# Substitutions in a minibinder against a Synechococcales hydrolase-like domain

The binder covered an exposed β-strand of the target, the helices flanking it and a serine-bearing loop, a largely hydrophobic surface with acidic residues at its margins. The target was a KANL3/Tex30 alpha/beta hydrolase-like domain-containing protein from Synechococcales, possibly represented here by just one domain.

Target sequence: MGGRIASLLLDELHASTTVAAGVCLGYPFHPLGKPAQLRTHHLIDLSAPCLIFQGERDAMGRQDEVEVYSMSSAVTLQWIPDGDHSFSPRKRSGRTEEQNLCLAVQHVHSFLDSVCC

Starting binder, 92 residues: QKHAEVVIVIRLKDGGRRELILRFPLSESNKKIINRFSKILKQIDKNYVIEKKIIKLLLLILKVIIKRPKKKKMKSKFVIIFLPLKPKNKNQ

The predicted pose of the binder on its target:
Amino acid sequence: MGGRIASLLLDELHASTTVAAGVCLGYPFHPLGKPAQLRTHHLIDLSAPCLIFQGERDAMGRQDEVEVYSMSSAVTLQWIPDGDHSFSPRKRSGRTEEQNLCLAVQHVHSFLDSVCC
Amino acid sequence: QKHAEVVIVIRLKDGGRRELILRFPLSESNKKIINRFSKILKQIDKNYVIEKKIIKLLLLILKVIIKRPKKKKMKSKFVIIFLPLKPKNKNQ
Repeated sequence: MGGRIASLLLDELHASTTVAAGVCLGYPFHPLGKPAQLRTHHLIDLSAPCLIFQGERDAMGRQDEVEVYSMSSAVTLQWIPDGDHSFSPRKRSGRTEEQNLCLAVQHVHSFLDSVCC
Repeated sequence: QKHAEVVIVIRLKDGGRRELILRFPLSESNKKIINRFSKILKQIDKNYVIEKKIIKLLLLILKVIIKRPKKKKMKSKFVIIFLPLKPKNKNQ
């Protein structure tokens, strides 16, 4: 295969000897329309710190679905309010895209400050 | 000389993926690192639809990563960023 599967990069985080932290902009917890086909295997045993930003309305892993999943304590899951897979909120939410992006940046700063630095 | 890596993993809706690797020596200036990252993003934009807000977010995250105080014992950093991108020729 010419490229590597994203889950294999998370396996490299599992090795932990060369990686300080991972940041994910949307994790595909399951395929669209197939919520029982979970892609959480590598997240259960992950040892490297990993920050996942996920939109609350992300069709590949909504907040109500993901909150019951089992994941390593090394995973920090940060919900983007009313966000879809691209973190875009709906107009009726009262939030803007800029607010969601700024929130993500603030969380990256806090996350990296908390990791073995 | 010691290096750090930032890996951008692009996950396509059809199940495919691409990896782009920004590798830089720890001594490299932040300006040079940002310039090289911008070139990588331009290469991705040639082949995939990237929303402007995601480009902005990636640049902001990189700035947070590279501006952190560098400690003497710090090893190579490896940040994995997953993007839900569409190929330009399939989903436009």

All structures and changes in binding were predicted computationally, and none was confirmed by measurement.

At the start, the binder's strand 3 paired with target V23 and L25 through backbone hydrogen bonds, while its helix 2 lay across target L25, F87, L101, V105 and V108. Each step made substitutions in the parent sequence, meaning the best design up to that point. Residues belong to the binder unless labelled as the target's.

## 1. L57R+I81L+F82V

Taken together, L57R+I81L+F82V appeared to disfavor binding strongly in the prediction, and no reliable pose emerged. In the parent, L57 of helix 2 had rested on target L25, F87 and L101, while I81 and F82 paired with the target strand. A charge in that hydrophobic patch was a plausible cause, although the strand substitutions could have contributed.

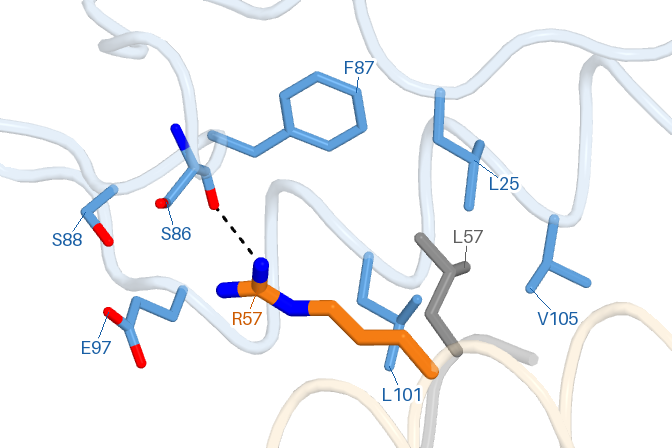
L57R beside target L25, F87 and L101, with the old side chain gray, the new one orange and target residues blue. The close-ups each come from a single predicted structure, whose polar contacts are dashed; the text follows the consensus of the predictions, so the two can differ.

## 2. I61E+F78M+L83F

Here I61E+F78M+L83F was examined. Predicted binding was greatly diminished, and the binder could not be placed with confidence. I61 in helix 2 had packed against target L25 and V108, whereas F78 and L83 only grazed the target. Burying a carboxylate among aliphatic side chains is costly, making I61E the likeliest, though unproven, cause.

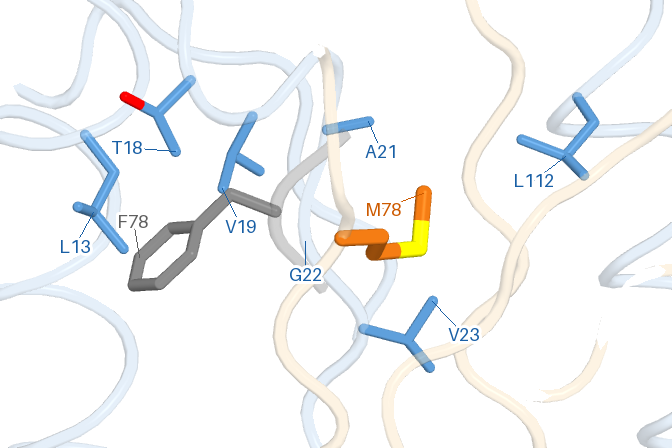
F78M near target L13, V19, A21 and V23.

## 3. R17F+K71V+F82L

In the R17F+K71V+F82L variant, the binder's modelled hold on the target was essentially unchanged, so the parent was kept. F17 in strand 2 touched target L8 as well as I5, while the loop residue V71 lost target C117. L82 gave up target C24 but retained A6 and the backbone bond to L25. Small gains and losses may have cancelled.

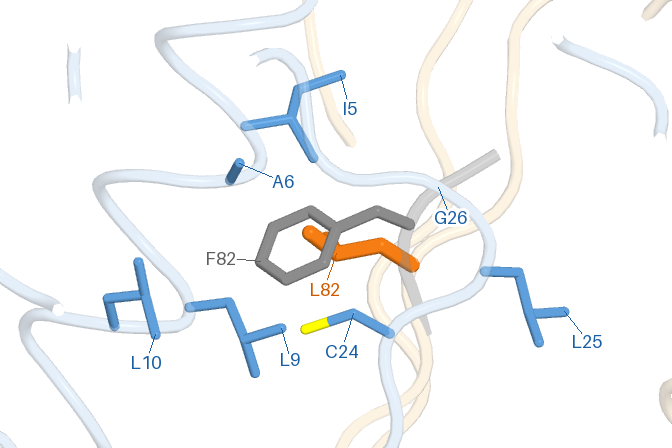
F82L among target A6, C24 and L25.

## 4. E51T+V64M

Following E51T+V64M, the target was expected to be bound about as well as by the parent, which again stayed. Shortening the loop residue E51 removed its hydrogen bond to target S86. On helix 2, the longer M64 reached target V105 in addition to V108 and H109. Either the extra packing offset the lost bond, or neither mattered much.

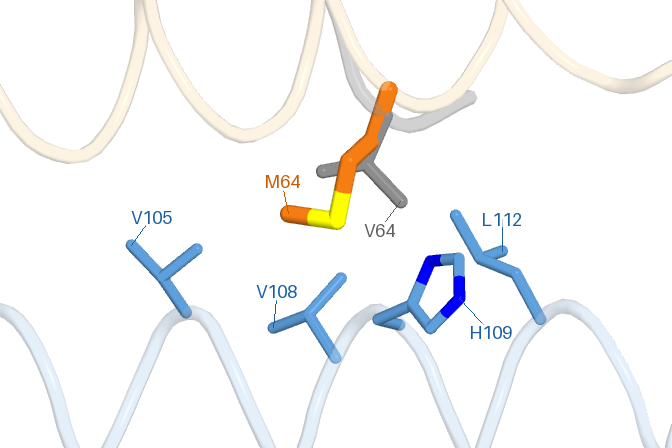
V64M against target V105, V108 and H109.

## 5. E51T+L57V

The complex with the E51T+L57V variant was predicted to be less tight than the parent's. T51 again lacked the bond to target S86, and V57 kept target L25 and L101 but no longer reached F87. Since E51T had been tolerated in step 4, the shorter, β-branched valine was the stronger suspect, unless V64M had masked a cost there.

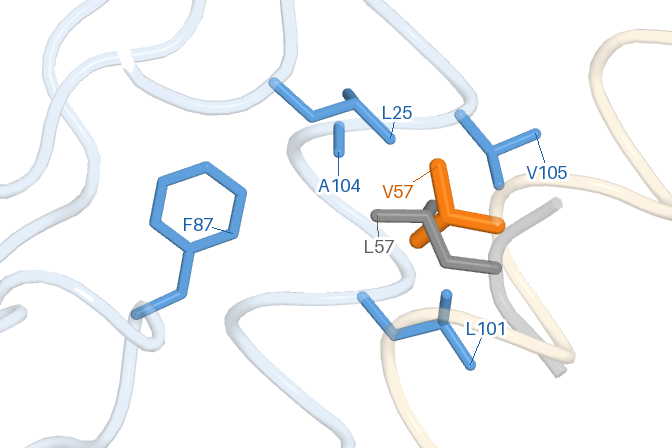
L57V near target L25, F87 and L101.

## 6. V7A+R17H+L57F

V7A+R17H+L57F impaired computed binding. F57 retained leucine's partners and added target A104, but nearby K53 lost its hydrogen bond to the backbone of target S86. H17 still touched target I5, and position 7 in strand 1 had no stable contact before or after. The bulkier ring may have shifted helix 2, though its effect was not isolated.

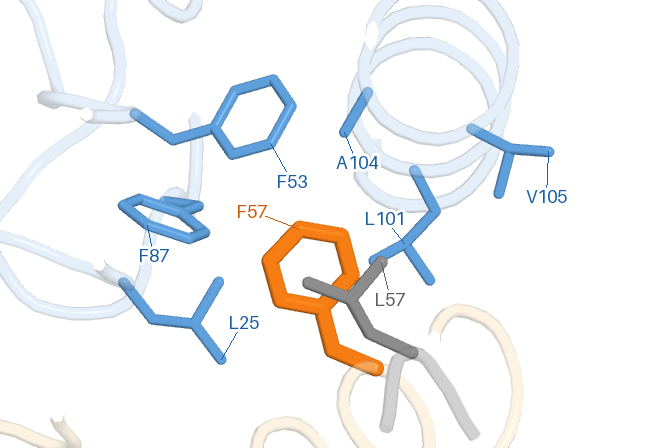
L57F among target L25, F87, L101 and A104.

## 7. R68V

Taken on its own, R68V appeared to favor binding in the prediction and was carried forward. In the loop after helix 2, arginine had touched target L112, and valine packed against both L112 and C116. A compact, uncharged side chain probably suited this nonpolar patch better than a long, flexible cation.

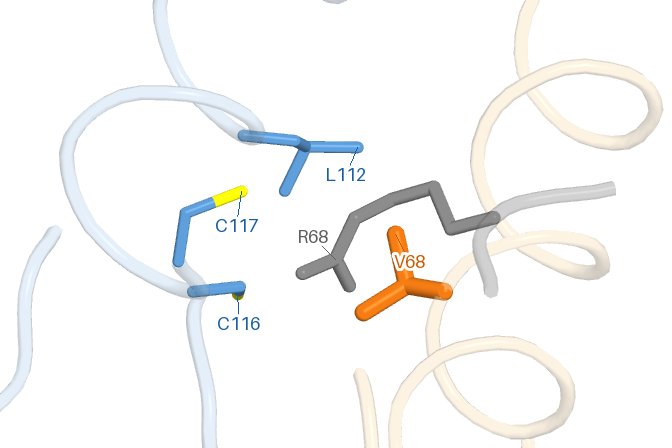
R68V beside target L112, C116 and C117.

## 8. K53A+K86A

Here K53A+K86A was examined. Predicted binding fell sharply, leaving no trustworthy pose. K53 in helix 2 had hydrogen-bonded to target S88 and the S86 backbone and formed a salt bridge with target E97, none of which an alanine side chain can do. The loop residue K86 had only brushed the target, so losing the K53 network was the more likely explanation.

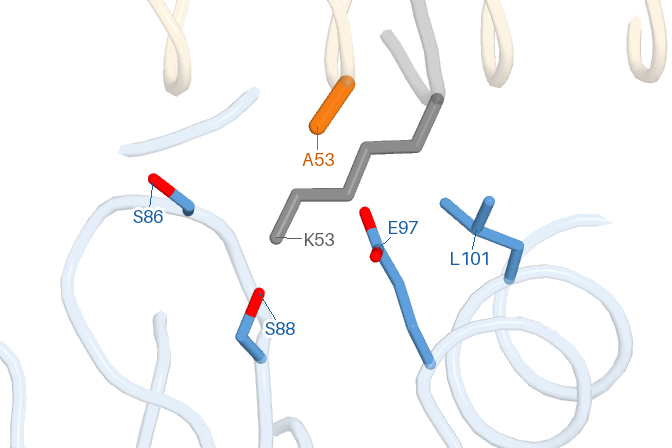
K53A facing target S86, S88 and E97.

## 9. I65W+L83I

In the I65W+L83I variant, the modelled hold on the target was stronger, and both substitutions entered the parent sequence. W65 in helix 2 lay on target L112, as isoleucine had. Just past strand 3, L83 had skimmed target L25, whereas I83 packed on target P28. F78 also settled onto target V23 and L112. Better hydrophobic packing probably helped, but the credit could not be divided.

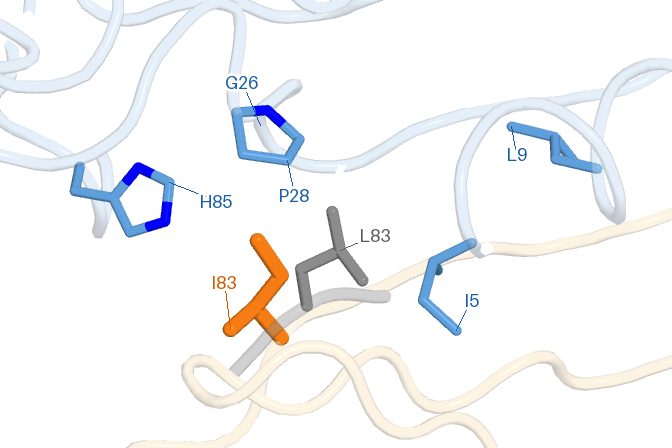
L83I near target G26, P28 and H85.

## 10. R17N+V79A+I81V

Following R17N+V79A+I81V, the target was expected to be bound far worse than by the parent. By now R17 formed a salt bridge with target E12 and a hydrogen bond to the L8 backbone, and asparagine lost both. Strand 3, seated differently than at the start, kept its backbone bonds to target A21, V23 and L25, but V81 exchanged target L9 for A6, and A79 touched target V19. The lost charge and smaller side chains could each have contributed.

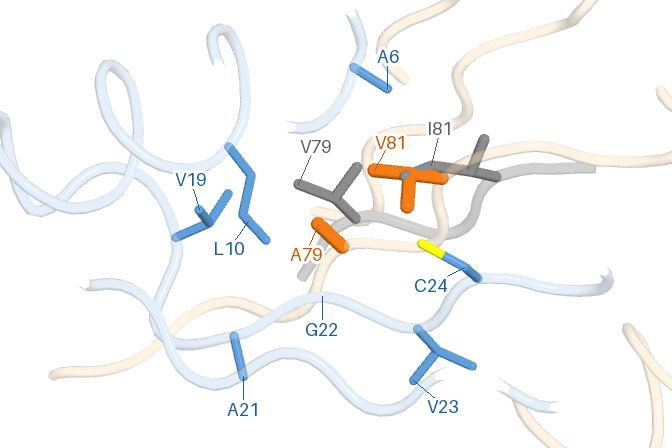
I81V and V79A near target A6, V19, V23 and C24.

## 11. K32A

The complex with the K32A variant was predicted to be less tight than the parent's. Neither lysine nor alanine at this helix 1 position made lasting contact with the target, so the contacts did not explain the result.

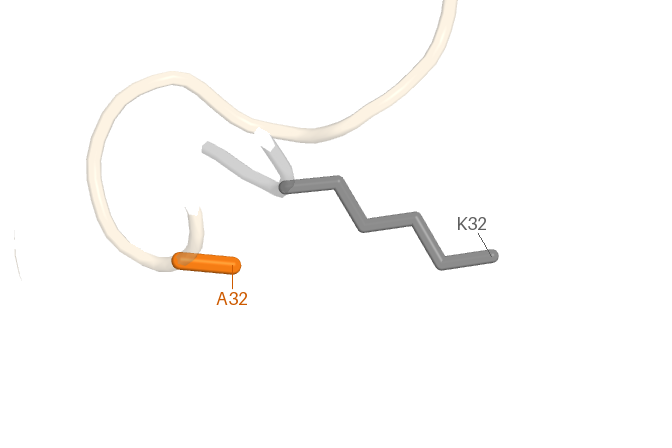
K32A, with no target residue close enough to be drawn.

## 12. I80M

I80M severely impaired computed binding. Both side chains at this strand 3 position only grazed target V23. Elsewhere, R17 lost its salt bridge to target E12, and L85 gained a contact with target M60. Isoleucine favors β-structure and may have steadied the strand, but the local contacts offered no explanation for so large a loss.

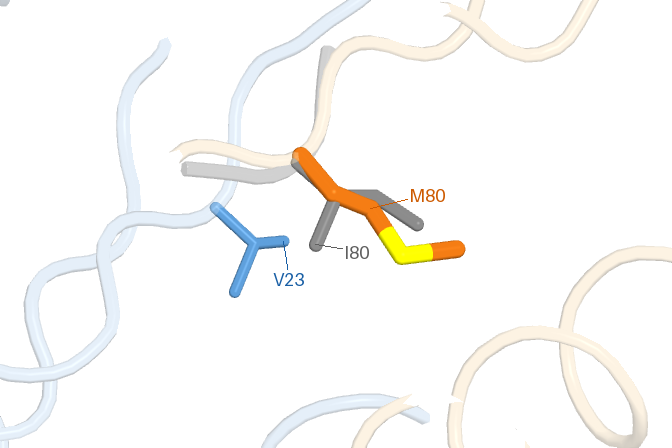
I80M beside target V23.

## 13. E19R+K71R+M74A

Taken together, E19R+K71R+M74A appeared to favor binding in the prediction, and all were carried forward. In strand 2, E19 had sat close to the like-charged target E12, and arginine turned that repulsion into a salt bridge. R17 switched to target D11, while V7 and V9 packed against target E12. Loop positions 71 and 74 had no stable contacts before or after, which pointed to the charge reversal without isolating it.

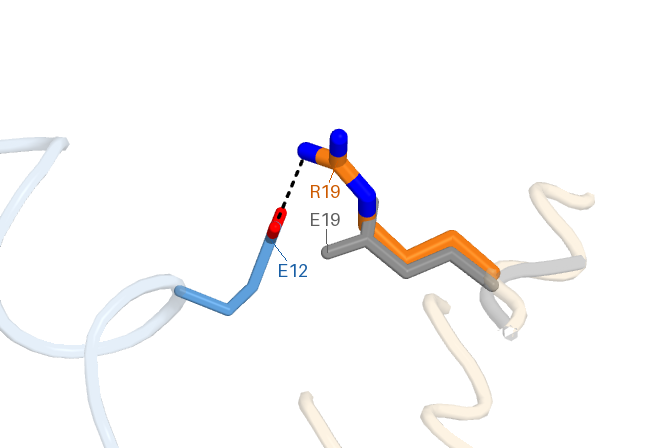
E19R beside target E12.

## 14. K72E

Here K72E was examined. Predicted binding was diminished by it. The loop residue K72 had hydrogen-bonded to the backbone of target C116 and packed on C116 and C117, and glutamate kept only the C116 packing. Further away, K77 lost a salt bridge to target E12 while R17 gained one. Unlike lysine, a carboxylate cannot donate a hydrogen bond, which may explain the decline.

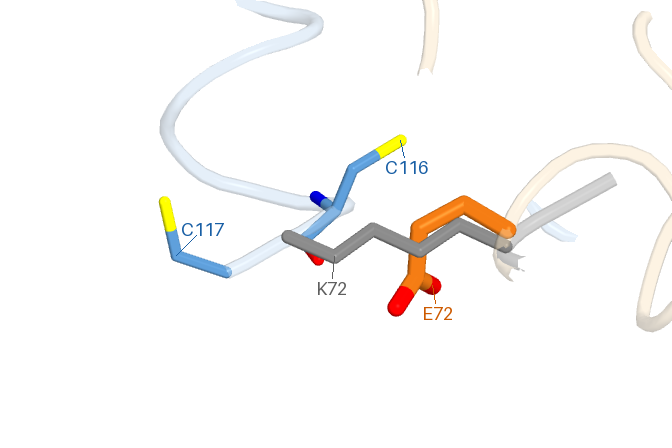
K72E beside target C116 and C117.

## 15. R11H+K53R+I80L

In the R11H+K53R+I80L variant, the modelled hold on the target was much weaker. H11 in strand 1 lost arginine's packing on target L8 and L9 and its bond to the L8 backbone. R53 kept the salt bridge to target E97 but not the hydrogen bonds to S86 and S88, suggesting that charge alone did not reproduce lysine's fit. L80 still only skimmed target V23. Any of these substitutions could have contributed.

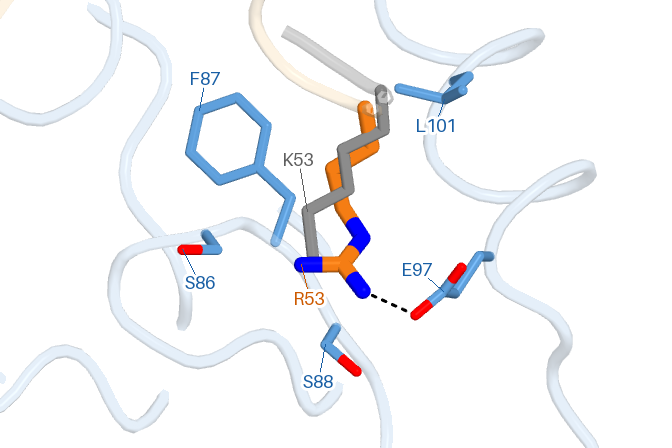
K53R facing target S86, S88, E97 and L101.

## 16. H3N+K13L

Following H3N+K13L, the target was expected to be bound far worse than by the parent. Neither H3 in strand 1 nor K13 in a loop had held a steady contact, and L13 merely brushed target I5. However, V7 and V9 came away from target E12, and R17 lost target D11. The sheet may have shifted, for reasons the contacts did not reveal.

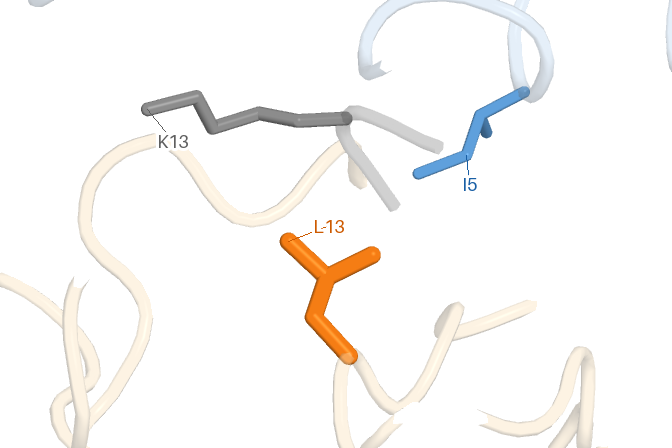
K13L near target I5, with the old binder laid onto the new pose.

## 17. V9F

The complex with the V9F variant was predicted to be much less tight than the parent's. In strand 1, phenylalanine kept valine's contact with target E12 and added target L9, but R17 lost target D11 and K72 lost target C117. The ring was probably too large to fit without displacing the binder.

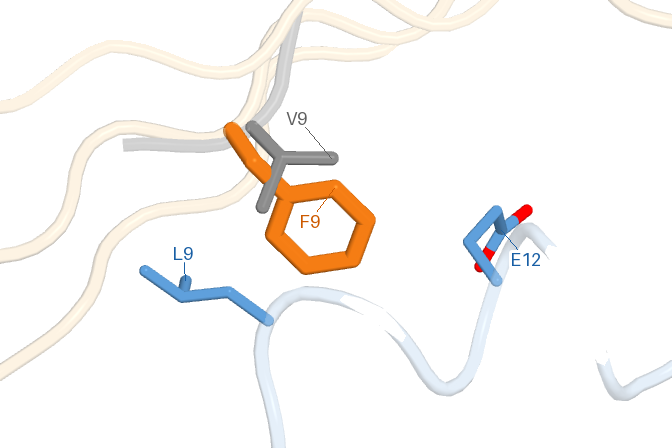
V9F against target L9 and E12.

## 18. G16L+R19H+V68A

G16L+R19H+V68A greatly impaired computed binding. H19 lost the salt bridge to target E12, and A68 no longer reached target L112 or C116. Position 16 in strand 2 stayed clear of the target, though replacing glycine may have strained the backbone. The losses were consistent with steps 7 and 13, but their shares could not be separated.

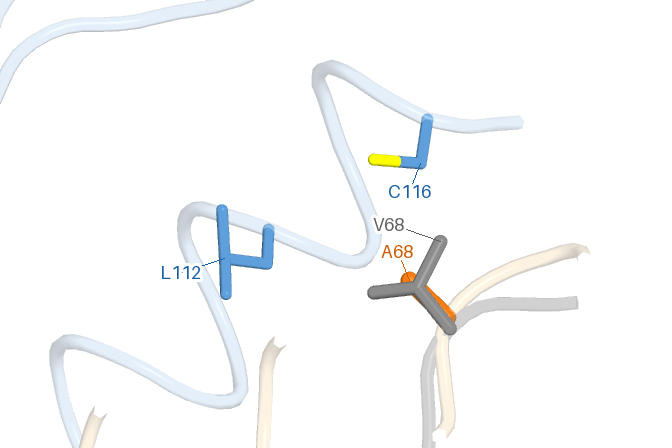
V68A near target L112 and C116.

## What the predictions favor

The best design came from step 13 and carried E19R+I65W+R68V+K71R+M74A+L83I. It was predicted to bind far better than the starting binder, with a confidently modelled interface.

Final binder: QKHAEVVIVIRLKDGGRRRLILRFPLSESNKKIINRFSKILKQIDKNYVIEKKIIKLLLLILKVWIKVPKRKKAKSKFVIIFIPLKPKNKNQ

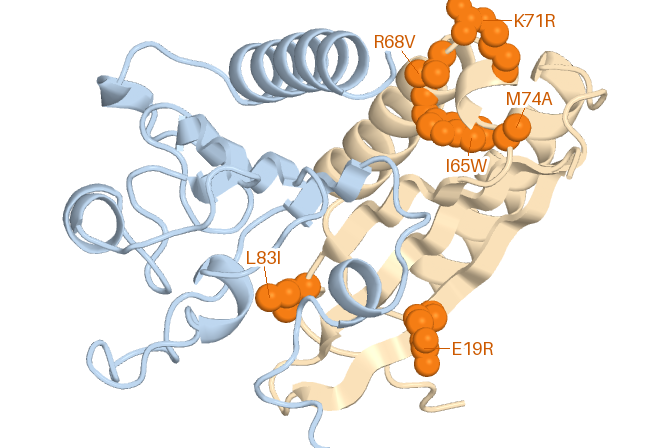
The final complex, with the target pale blue, the binder pale orange and the side chains that differ from the start shown as orange spheres.

The predictions favored a hydrophobic center. K77, V79 and I81 paired through their backbones with the target stretch from T18 to L25, with F78, F82 and I83 packing alongside. On helix 2, L57 and I61 covered target L25, F87, L101 and V108, and a compact V68 extended the packing to target L112 and C116.

Around that center, the models favored positive charges and hydrogen-bond donors: K53 for target S86, S88 and E97, R17 and R19 for target D11 and E12, R11 for the target L8 backbone, and K72 for the target C116 backbone.

Single substitutions argued against a bulky ring at position 9, methionine at 80, glutamate at 72 and, without a clear reason, alanine at 32. Less certainly, the combined substitutions argued against charges at 57 or 61, resizing L57, replacing K53, shrinking V68, V79 or I81, and placing an acid opposite target E12.